# Substitutions in a nanobody designed against GrpE

The target was protein GrpE from Eubacteriales: MENNTPVDKNKEISQETFEPALEKKAEEGTKTEEITEKGETTEMVNIEELKRQYDEQLKRSDEYYQRLIRMQADFENYRRRVGKEKEELLKFAAEDLIVKLLPVLDNFERALVAPNEDNQNTSKFKEGIEMIYRQFIDVLVKEGLSIIPTVGQQFDPVNHEVILQEEIEGQPDNNIIEELRRGYFFKGKVIRPAWVKVARSGKS

The starting nanobody, numbered sequentially like the target, was: QVQLVESGGGLVQAGGSLRLSCAASGFTSRYYAMAWYRQAPGKEREWVAAIITKSNNTKYADSVKGRFTISRDNAKNTVYLQMNSLKPEDTAVYYCYVQFFLNYWGQGTQVTVSA

Predicted complex (target, then binder):
Amino acid sequence: MENNTPVDKNKEISQETFEPALEKKAEEGTKTEEITEKGETTEMVNIEELKRQYDEQLKRSDEYYQRLIRMQADFENYRRRVGKEKEELLKFAAEDLIVKLLPVLDNFERALVAPNEDNQNTSKFKEGIEMIYRQFIDVLVKEGLSIIPTVGQQFDPVNHEVILQEEIEGQPDNNIIEELRRGYFFKGKVIRPAWVKVARSGKS
Amino acid sequence: QVQLVESGGGLVQAGGSLRLSCAASGFTSRYYAMAWYRQAPGKEREWVAAIITKSNNTKYADSVKGRFTISRDNAKNTVYLQMNSLKPEDTAVYYCYVQFFLNYWGQGTQVTVSA
């Protein structure tokens, strides 16, 4: 019961159970001597049965080899497919976290652009926070974050969302004149459109 | 630490020219866009021109198109506004603006065009 070695599934290394040595001598003993008798008949029968078993093993070996080749090809195809799926998953694995961090980036922006209260200690502290913010942004940029350009761009409904519009003479129609909230790409995908103010060149 | 310093403003007669400069320091990576805005007395700040850093594409307000040219010098981290054929209505404080992960403004430089 216990000597049934479950770890020995490679007991089928039992490829070694084949009889390689007998293959070459199967025909040799029967040639010229056996003219009569039982000895000849018995010997011929044994040799023929051995050759038949040998041929059967060769056929089985070829069938296993053909299966092995097919299995290798299937496994290579499977590995390639899984590798592509893994790459796609890793490419966008951080997206949900990045989206949740955007309000934190907004809060940094709000704090850092707010007017100083004419306090030298507050100004120096704010400079230190800006340096930390820049380090944080650099990390996110290395992961694939980038801002959506706004000022000077024509409005694009894929990248931008109009929040305000203003009739202004001398401005190109639908030109972005102010950014109201930062928009972001992640690895080329819009994860949040920018909020913009656009110019309207009149009531047309 | 990012700083924008405008220069080149002054008093000029109508039809004259001025060249504004905006020196940007403290940027270690490419900013996305640079622009000029202006604010005349009693008016709201208005956009004048922009240059997109990556493509060097430029855009202008219709009121200055053909007269003003925005350009940049990457080696000096400086953006220029060449203002030609100046008119009294171009009188304003001109502000440099840089879009990066924060939006940065310069202190402004006065341009006055006398009739």

All structures and binding effects described here were predicted by computation, not measured.

## Step 1: p.Phe100Leu

The substitution p.Phe100Leu in CDR3 was predicted to diminish binding. Binder Phe100 had hydrogen-bonded to target Arg182 through its backbone, which leucine could also do, yet the variant could not be placed reliably. That bond alone did not explain the result, and the starting design was kept.

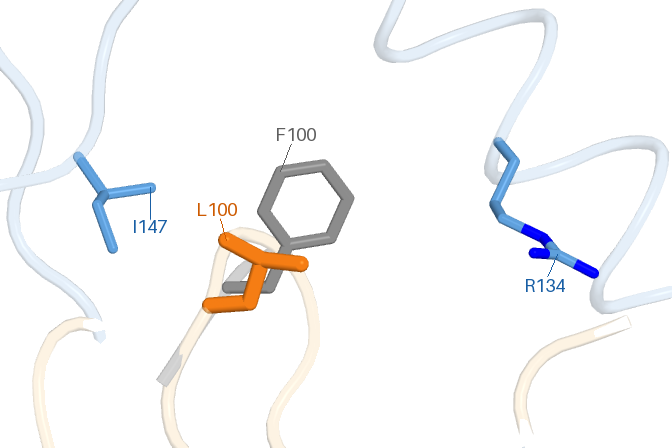
p.Phe100Leu near target Arg134 and Ile147, with the old side chain gray, the new one orange and target residues blue. Throughout, dashed lines are the polar contacts of just the one model drawn; the text counts only contacts that most of the models share.

## Step 2: p.Ala33Arg

In CDR1, p.Ala33Arg was computed to be unfavorable and was dropped. Binder Ala33 had only grazed target Val151, and with arginine the binding geometry became uncertain. A long, charged side chain may have been difficult to accommodate beside the nonpolar valine.

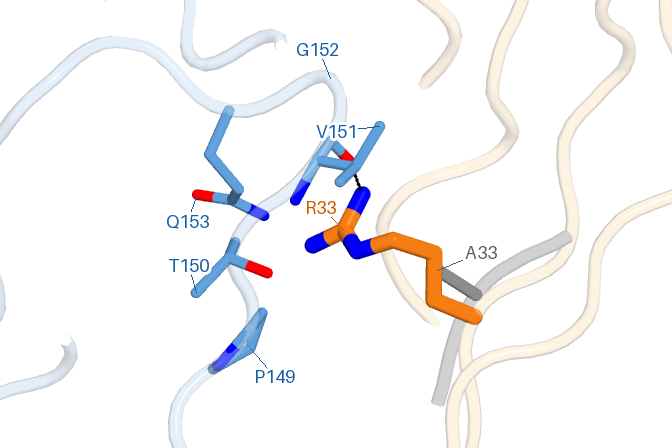
p.Ala33Arg beside target residues Pro149 to Gln153.

## Step 3: p.Arg30Tyr + p.Ile52Leu

Together, p.Arg30Tyr + p.Ile52Leu were predicted to boost binding, giving the best design so far. Binder Arg30 in CDR1 had lacked a consistent partner, whereas tyrosine hydrogen-bonded to target Asp138. In CDR2, leucine rested against target Gln153 as isoleucine had, and binder Asp62 gained contact with target Gln171. The new hydrogen bond may have helped, but neither substitution was tested alone.

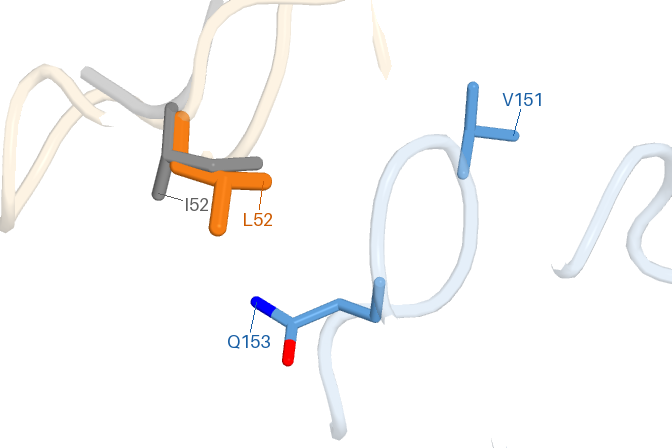
p.Ile52Leu with target Val151 and Gln153.

## Step 4: p.Ala33Leu + p.Phe100Glu + p.Leu102Ile

The combination p.Ala33Leu + p.Phe100Glu + p.Leu102Ile was predicted to boost binding greatly and was carried forward. Binder Leu33 reached target Val151 and Gln153, covering surface that alanine had hardly met. Binder Phe100 had leaned against target Arg134; glutamate formed a salt bridge with it while keeping the backbone bond to target Arg182. Binder Ile102 retained target Leu112 and Tyr133 but gave up Glu109 and Glu130.

Fuller nonpolar packing and charge pairing probably outweighed the losses, which included the hydrogen bond from binder Lys59 to target Gln154. The individual contributions were not separated.

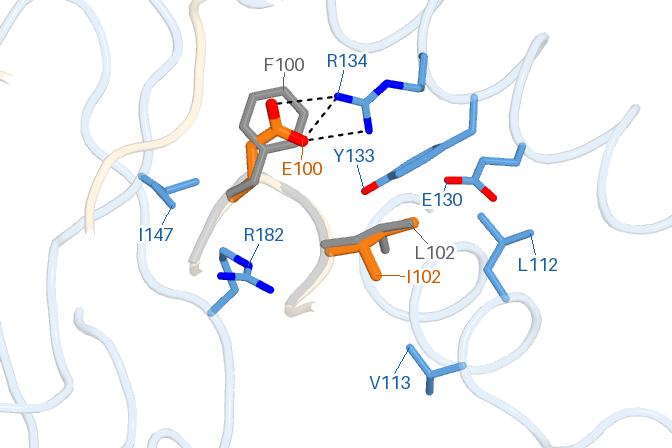
p.Leu102Ile and p.Phe100Glu among target residues including Leu112, Tyr133, Arg134 and Arg182.

## Step 5: p.Tyr30Val + p.Tyr32Ala + p.Asn103Lys

Relative to the best design so far, p.Tyr30Val + p.Tyr32Ala + p.Asn103Lys was computed to be unfavorable and was discarded. Binder Val30 lost the tyrosine's contacts with target Ile137, Asp138 and Val141. Binder Ala32 kept target Ile147 but exchanged Ser146 for Pro149.

In CDR3, binder Asn103 had hydrogen-bonded to target Glu179 and Arg182, whereas lysine engaged only Glu179, hydrogen-bonding to its backbone. An amide can both donate and accept hydrogen bonds, so it may have suited these oppositely charged neighbors better.

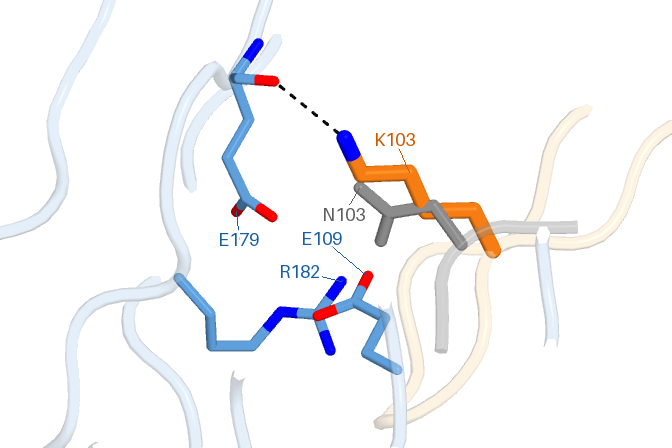
p.Asn103Lys near target Glu109, Glu179 and Arg182.

## Step 6: p.Leu33Arg

On its own, p.Leu33Arg was predicted to diminish binding sharply, so leucine stayed. Binder Leu33 had lain against target Val151 and Gln153, but the arginine variant yielded no dependable model of the complex. As in step 2, this part of the target loop appeared poorly suited to a bulky positive side chain.

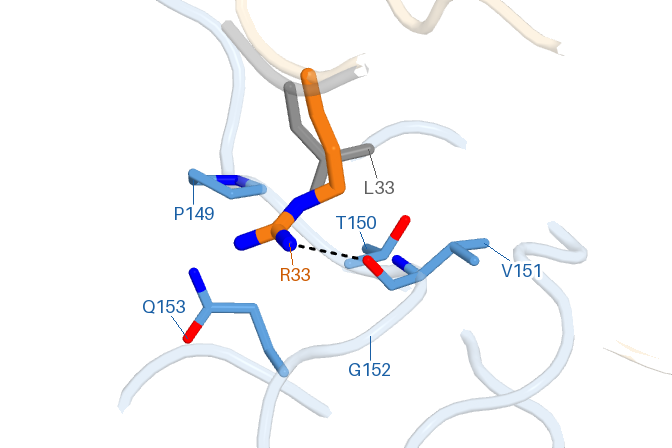
p.Leu33Arg beside target residues Pro149 to Gln153.

## Step 7: p.Tyr30Gln + p.Tyr97His + p.Phe101Thr

The set p.Tyr30Gln + p.Tyr97His + p.Phe101Thr was computed to be strongly unfavorable and was rejected. Binder Tyr30 had contacted target Ile137, Asp138 and Val141, while binder Tyr97 had covered target Val151. Binder Phe101 had occupied a largely hydrophobic patch including target Ile137, Val141, Leu145, Ile147 and Tyr184. The variant's placement was uncertain, but smaller, more polar side chains plausibly covered these surfaces less well.

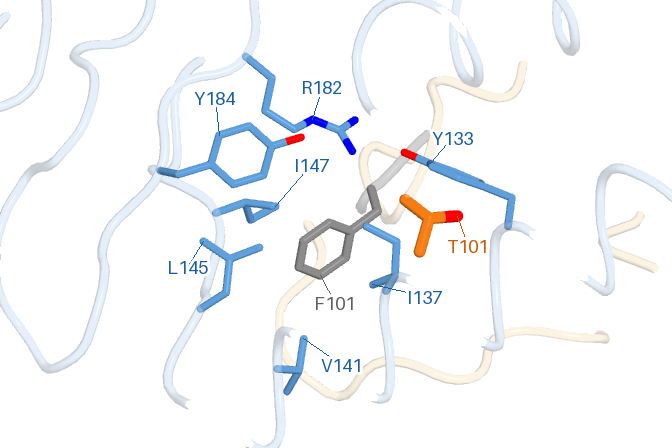
p.Phe101Thr with target residues including Ile137, Val141, Ile147 and Tyr184.

## Step 8: p.Tyr97Ile + p.Gln99Ile

A large drop in binding was predicted for p.Tyr97Ile + p.Gln99Ile, and neither was retained. Binder Gln99 had hydrogen-bonded to target Thr150 and Glu179 and to the backbone of Ile148 and Thr150. An isoleucine side chain cannot make such bonds. Their loss, or removal of the binder's Tyr97 ring from target Val151, could explain why no trustworthy arrangement emerged.

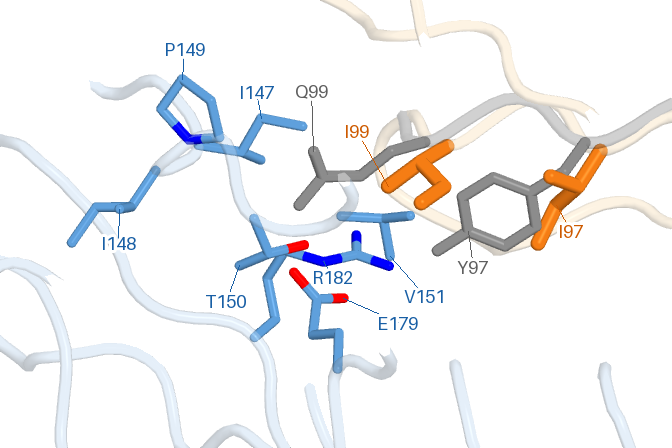
p.Gln99Ile and p.Tyr97Ile with target Ile147 to Val151, Glu179 and Arg182.

## Step 9: p.Phe101Ile

The single substitution p.Phe101Ile was computed to be favorable and produced the best design so far. Binder Ile101 kept target Ile137 but relinquished Val141, Leu145, Ser146, Ile147 and Tyr184. It settled instead against target Tyr133 and Arg134, keeping the backbone bond to Tyr133 and adding one to Arg182. Binder Thr28, Ile102 and Tyr104 gained contact with target Arg134, Glu109 and Glu130, respectively, although Ile102 left Tyr133.

The compact hydrophobic side chain may have let CDR3 sit more snugly against the target helix, despite touching less of the neighboring surface.

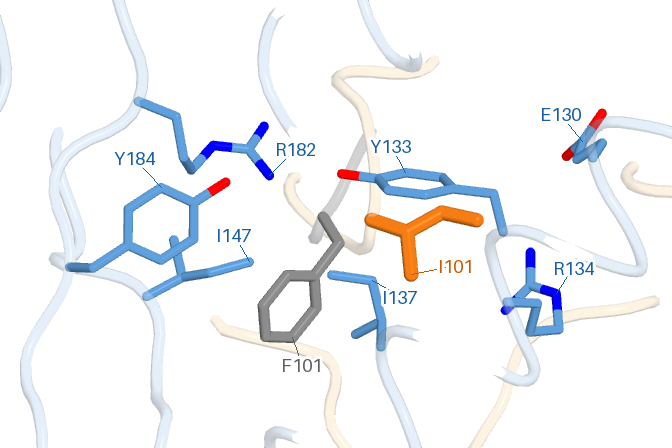
p.Phe101Ile with target residues including Tyr133, Arg134, Ile137 and Arg182.

## Step 10: p.Tyr32Ala + p.Leu33Ile + p.Glu100Leu

Binding was predicted to diminish with p.Tyr32Ala + p.Leu33Ile + p.Glu100Leu, which was set aside. Binder Leu100 kept the backbone bond to target Arg182 but could not form the salt bridge to Arg134. Binder Ile33 touched target Pro149 and Gln153, losing the leucine's contacts with Thr150 and Val151, while binder Ala32 again traded target Ser146 for Pro149. Binder Tyr104 also lost its hydrogen bond to target Arg134. Weaker engagement of that arginine was one likely cause among several.

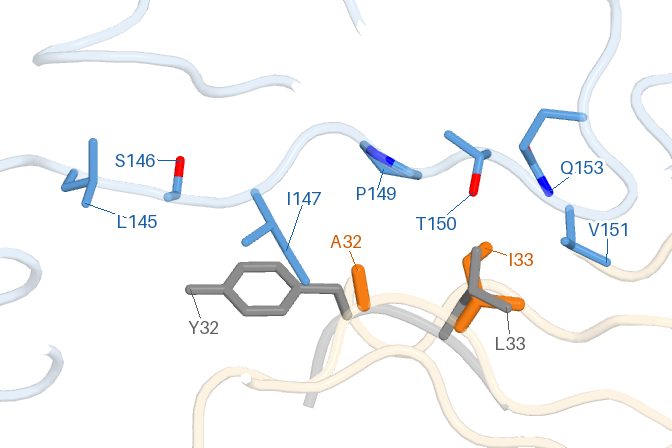
p.Leu33Ile and p.Tyr32Ala near target residues including Ser146, Ile147, Pro149 and Val151.

## Step 11: p.Phe27Ser

In CDR1, p.Phe27Ser was computed to be essentially neutral and was not adopted. Both phenylalanine and serine only brushed target Arg134, although binder Gln1 gained contact with target Glu130. Position 27 seemed to contribute little directly to the interface.

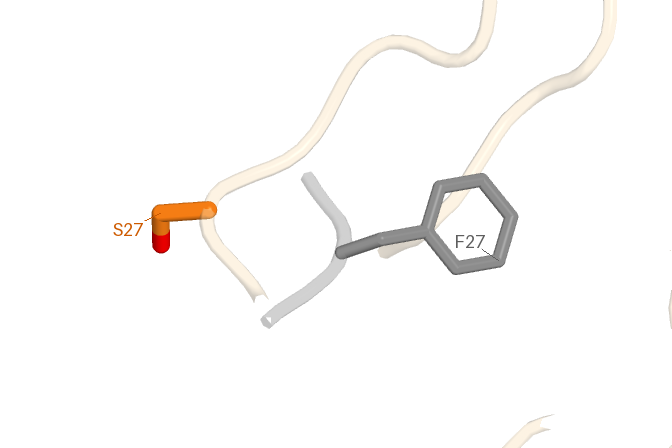
p.Phe27Ser, with the old binder superimposed on the new pose and no target residue near enough to draw.

## Step 12: p.Tyr30Phe + p.Ala35Tyr

The pair p.Tyr30Phe + p.Ala35Tyr was computed to be highly unfavorable and was abandoned. In the best design so far, binder Tyr30 only skimmed target Asp138, and binder Ala35 just reached target Val151. The variant could not be docked convincingly. Crowding by a large ring at position 35 seemed a likelier cause than loss of a peripheral hydroxyl, but this was not tested separately.

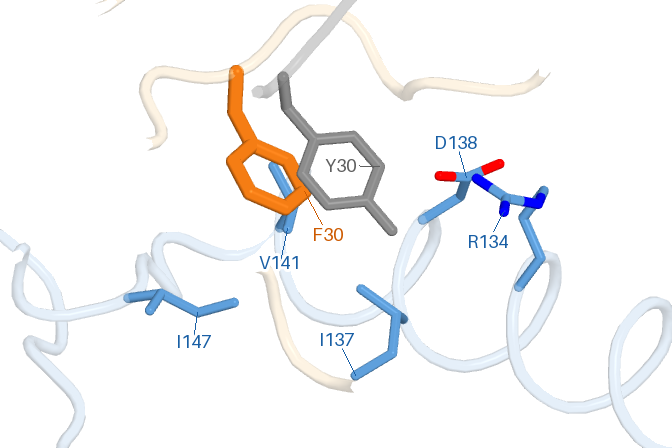
p.Tyr30Phe near target Ile137, Asp138 and Val141, with the variant superimposed on the earlier design's pose.

## Step 13: p.Tyr30Phe + p.Ile101Phe

Combining p.Tyr30Phe + p.Ile101Phe was predicted to diminish binding, so both were left out. Binder Phe30 made no persistent contact. Binder Phe101 regained target Val141, Ile147 and Tyr184 but left Arg134, while binder Leu33 and Tyr104 lost packing against target Thr150 and Glu130, respectively. The result agreed with the preference for isoleucine in step 9, although position 30 may have contributed.

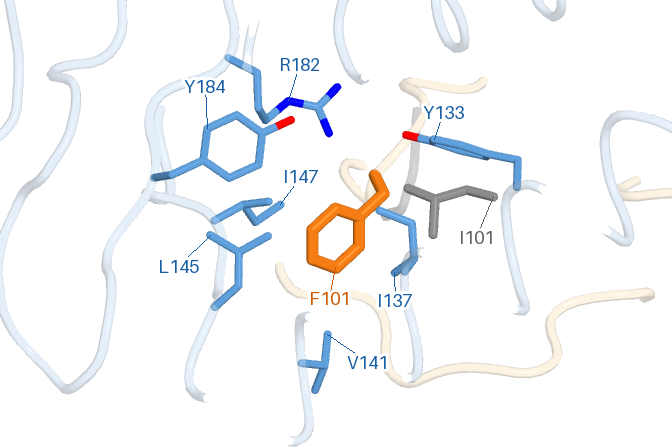
p.Ile101Phe with target residues including Tyr133, Ile137, Val141 and Tyr184.

## Step 14: p.Thr28Gly + p.Tyr32Asp

Predicted binding was about the same with p.Thr28Gly + p.Tyr32Asp, and the best design so far stood. Binder Gly28 kept little of the threonine's contact with target Arg134, and binder Asp32 lost the tyrosine's contacts with target Ser146 and Ile147. The backbone bond from binder Ile101 to target Arg182 also disappeared. These contacts appeared dispensable in this setting.

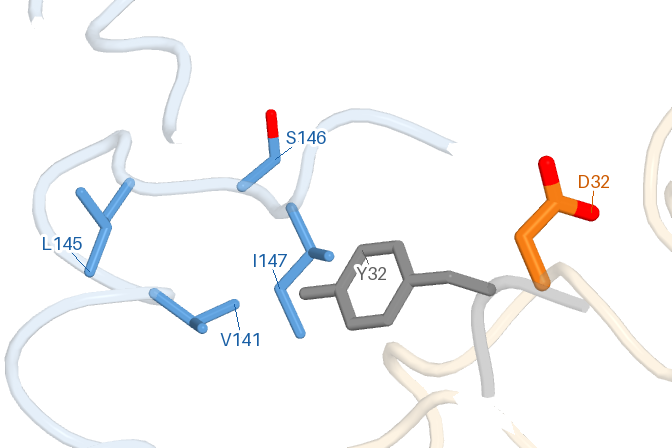
p.Tyr32Asp near target Val141, Leu145, Ser146 and Ile147.

## Step 15: p.Leu33Ser + p.Ile101Glu + p.Tyr104Ser

Together, p.Leu33Ser + p.Ile101Glu + p.Tyr104Ser were predicted to diminish binding severely and were discarded. Binder Leu33 had covered target Pro149 to Val151, and binder Ile101 had nestled against target Tyr133, Arg134 and Ile137. Binder Tyr104 had hydrogen-bonded to target Glu130 and Arg134. No reliable complex was obtained, perhaps because the serines were too short to preserve their predecessors' contacts and glutamate brought charge into a largely nonpolar site.

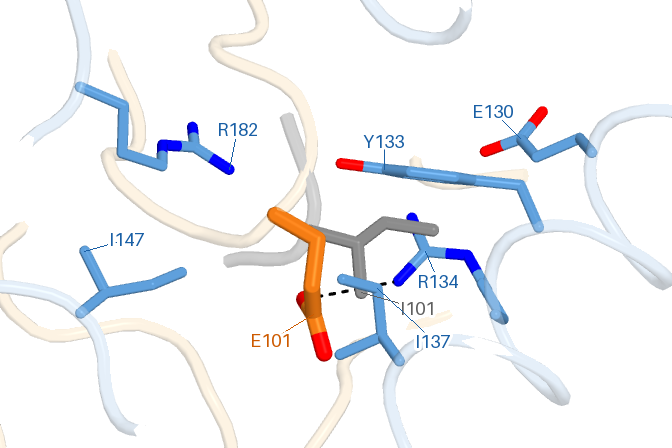
p.Ile101Glu with target residues including Tyr133, Arg134 and Ile137.

## Step 16: p.Tyr32Asn + p.Ile102Leu

The effect of p.Tyr32Asn + p.Ile102Leu was computed to be negligible, and neither was kept. Binder Asn32 replaced the ring's packing with a hydrogen bond to the backbone of target Ile147. Binder Leu102 retained target Glu109 and Leu112 while exchanging Val113 for Tyr133. Either branched hydrophobic residue apparently fitted this helical surface.

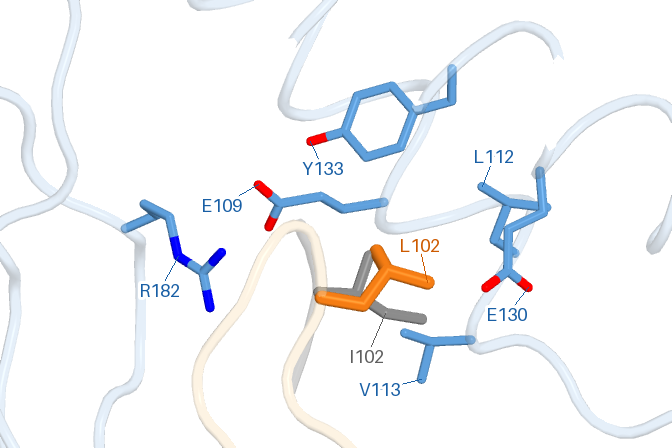
p.Ile102Leu with target residues including Glu109, Leu112, Val113 and Tyr133.

## Step 17: p.Tyr32Phe + p.Asn103Tyr + p.Tyr104Asp

The combination p.Tyr32Phe + p.Asn103Tyr + p.Tyr104Asp was computed to be very unfavorable and was rejected. Binder Phe32 preserved the contacts with target Ser146 and Ile147, so the damage probably arose in CDR3. Binder Tyr103 and Asp104 found no lasting partners, forfeiting hydrogen bonds to target Glu179 and Arg182 and to target Glu130 and Arg134, respectively. The aspartate may also have been repelled by target Glu130.

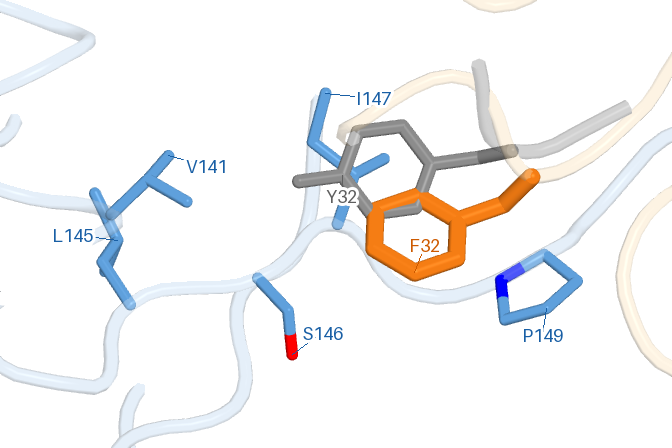
p.Tyr32Phe near target residues including Ser146, Ile147 and Pro149.

## Step 18: p.Ile101Val

With p.Ile101Val, predicted binding was virtually unchanged, and isoleucine was retained. Binder Val101 still met target Tyr133, Arg134 and Ile137 and kept the backbone bond to Arg182, but lost the one to Tyr133. Binder Thr28 also slipped from target Arg134. A smaller branched hydrophobic side chain thus seemed sufficient.

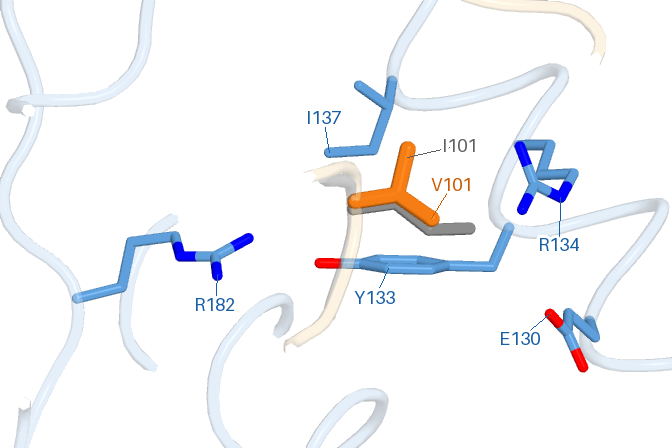
p.Ile101Val with target residues including Tyr133, Arg134, Ile137 and Arg182.

## The final design

The best design overall came from step 9 and carried p.Arg30Tyr + p.Ala33Leu + p.Ile52Leu + p.Phe100Glu + p.Phe101Ile + p.Leu102Ile. It was predicted to bind far better than the starting nanobody, and its interface was modeled with confidence.

Its sequence was: QVQLVESGGGLVQAGGSLRLSCAASGFTSYYYLMAWYRQAPGKEREWVAAILTKSNNTKYADSVKGRFTISRDNAKNTVYLQMNSLKPEDTAVYYCYVQEIINYWGQGTQVTVSA

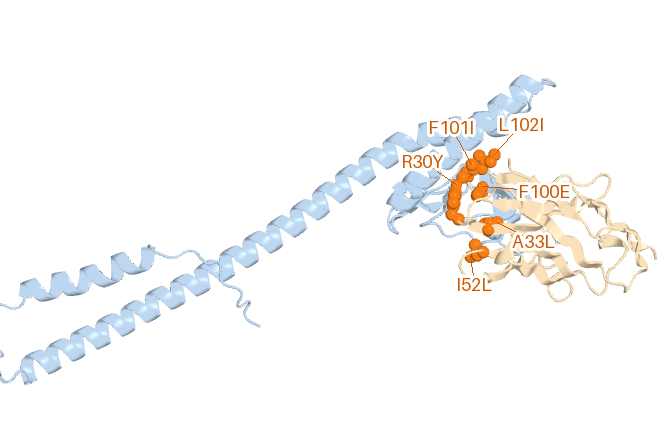
The final complex, with the target pale blue, the binder pale orange and side chains that differ from the start shown as orange spheres.

## What the predictions favored

The predictions favored an interface centered on CDR3. Against the target's helices, they preferred isoleucine or valine at binder position 101, facing Tyr133 and Ile137, and accepted isoleucine or leucine at 102, facing Leu112. Around this core they favored matched polar partners: binder Glu100 for target Arg134, binder Gln99 for target Thr150 and Glu179, binder Asn103 for target Glu179 and Arg182, and binder Tyr104 for target Glu130 and Arg134. Much of this evidence came from combined substitutions.

At the target loop around Val151, the favored designs supplied nonpolar surface through binder Leu33 and Tyr97, supported by framework Tyr37 and Trp47. Binder positions 27, 28 and 32 appeared more tolerant, although alanine at 32 occurred only in unfavorable combinations.

The predictions argued most directly against arginine at binder position 33, leucine in place of phenylalanine at 100, and phenylalanine rather than isoleucine at 101. Combinations that put a large ring at 35, introduced a polar residue at 101, or stripped the hydrogen-bonding side chains from 99, 103 or 104 were also computed to be unfavorable.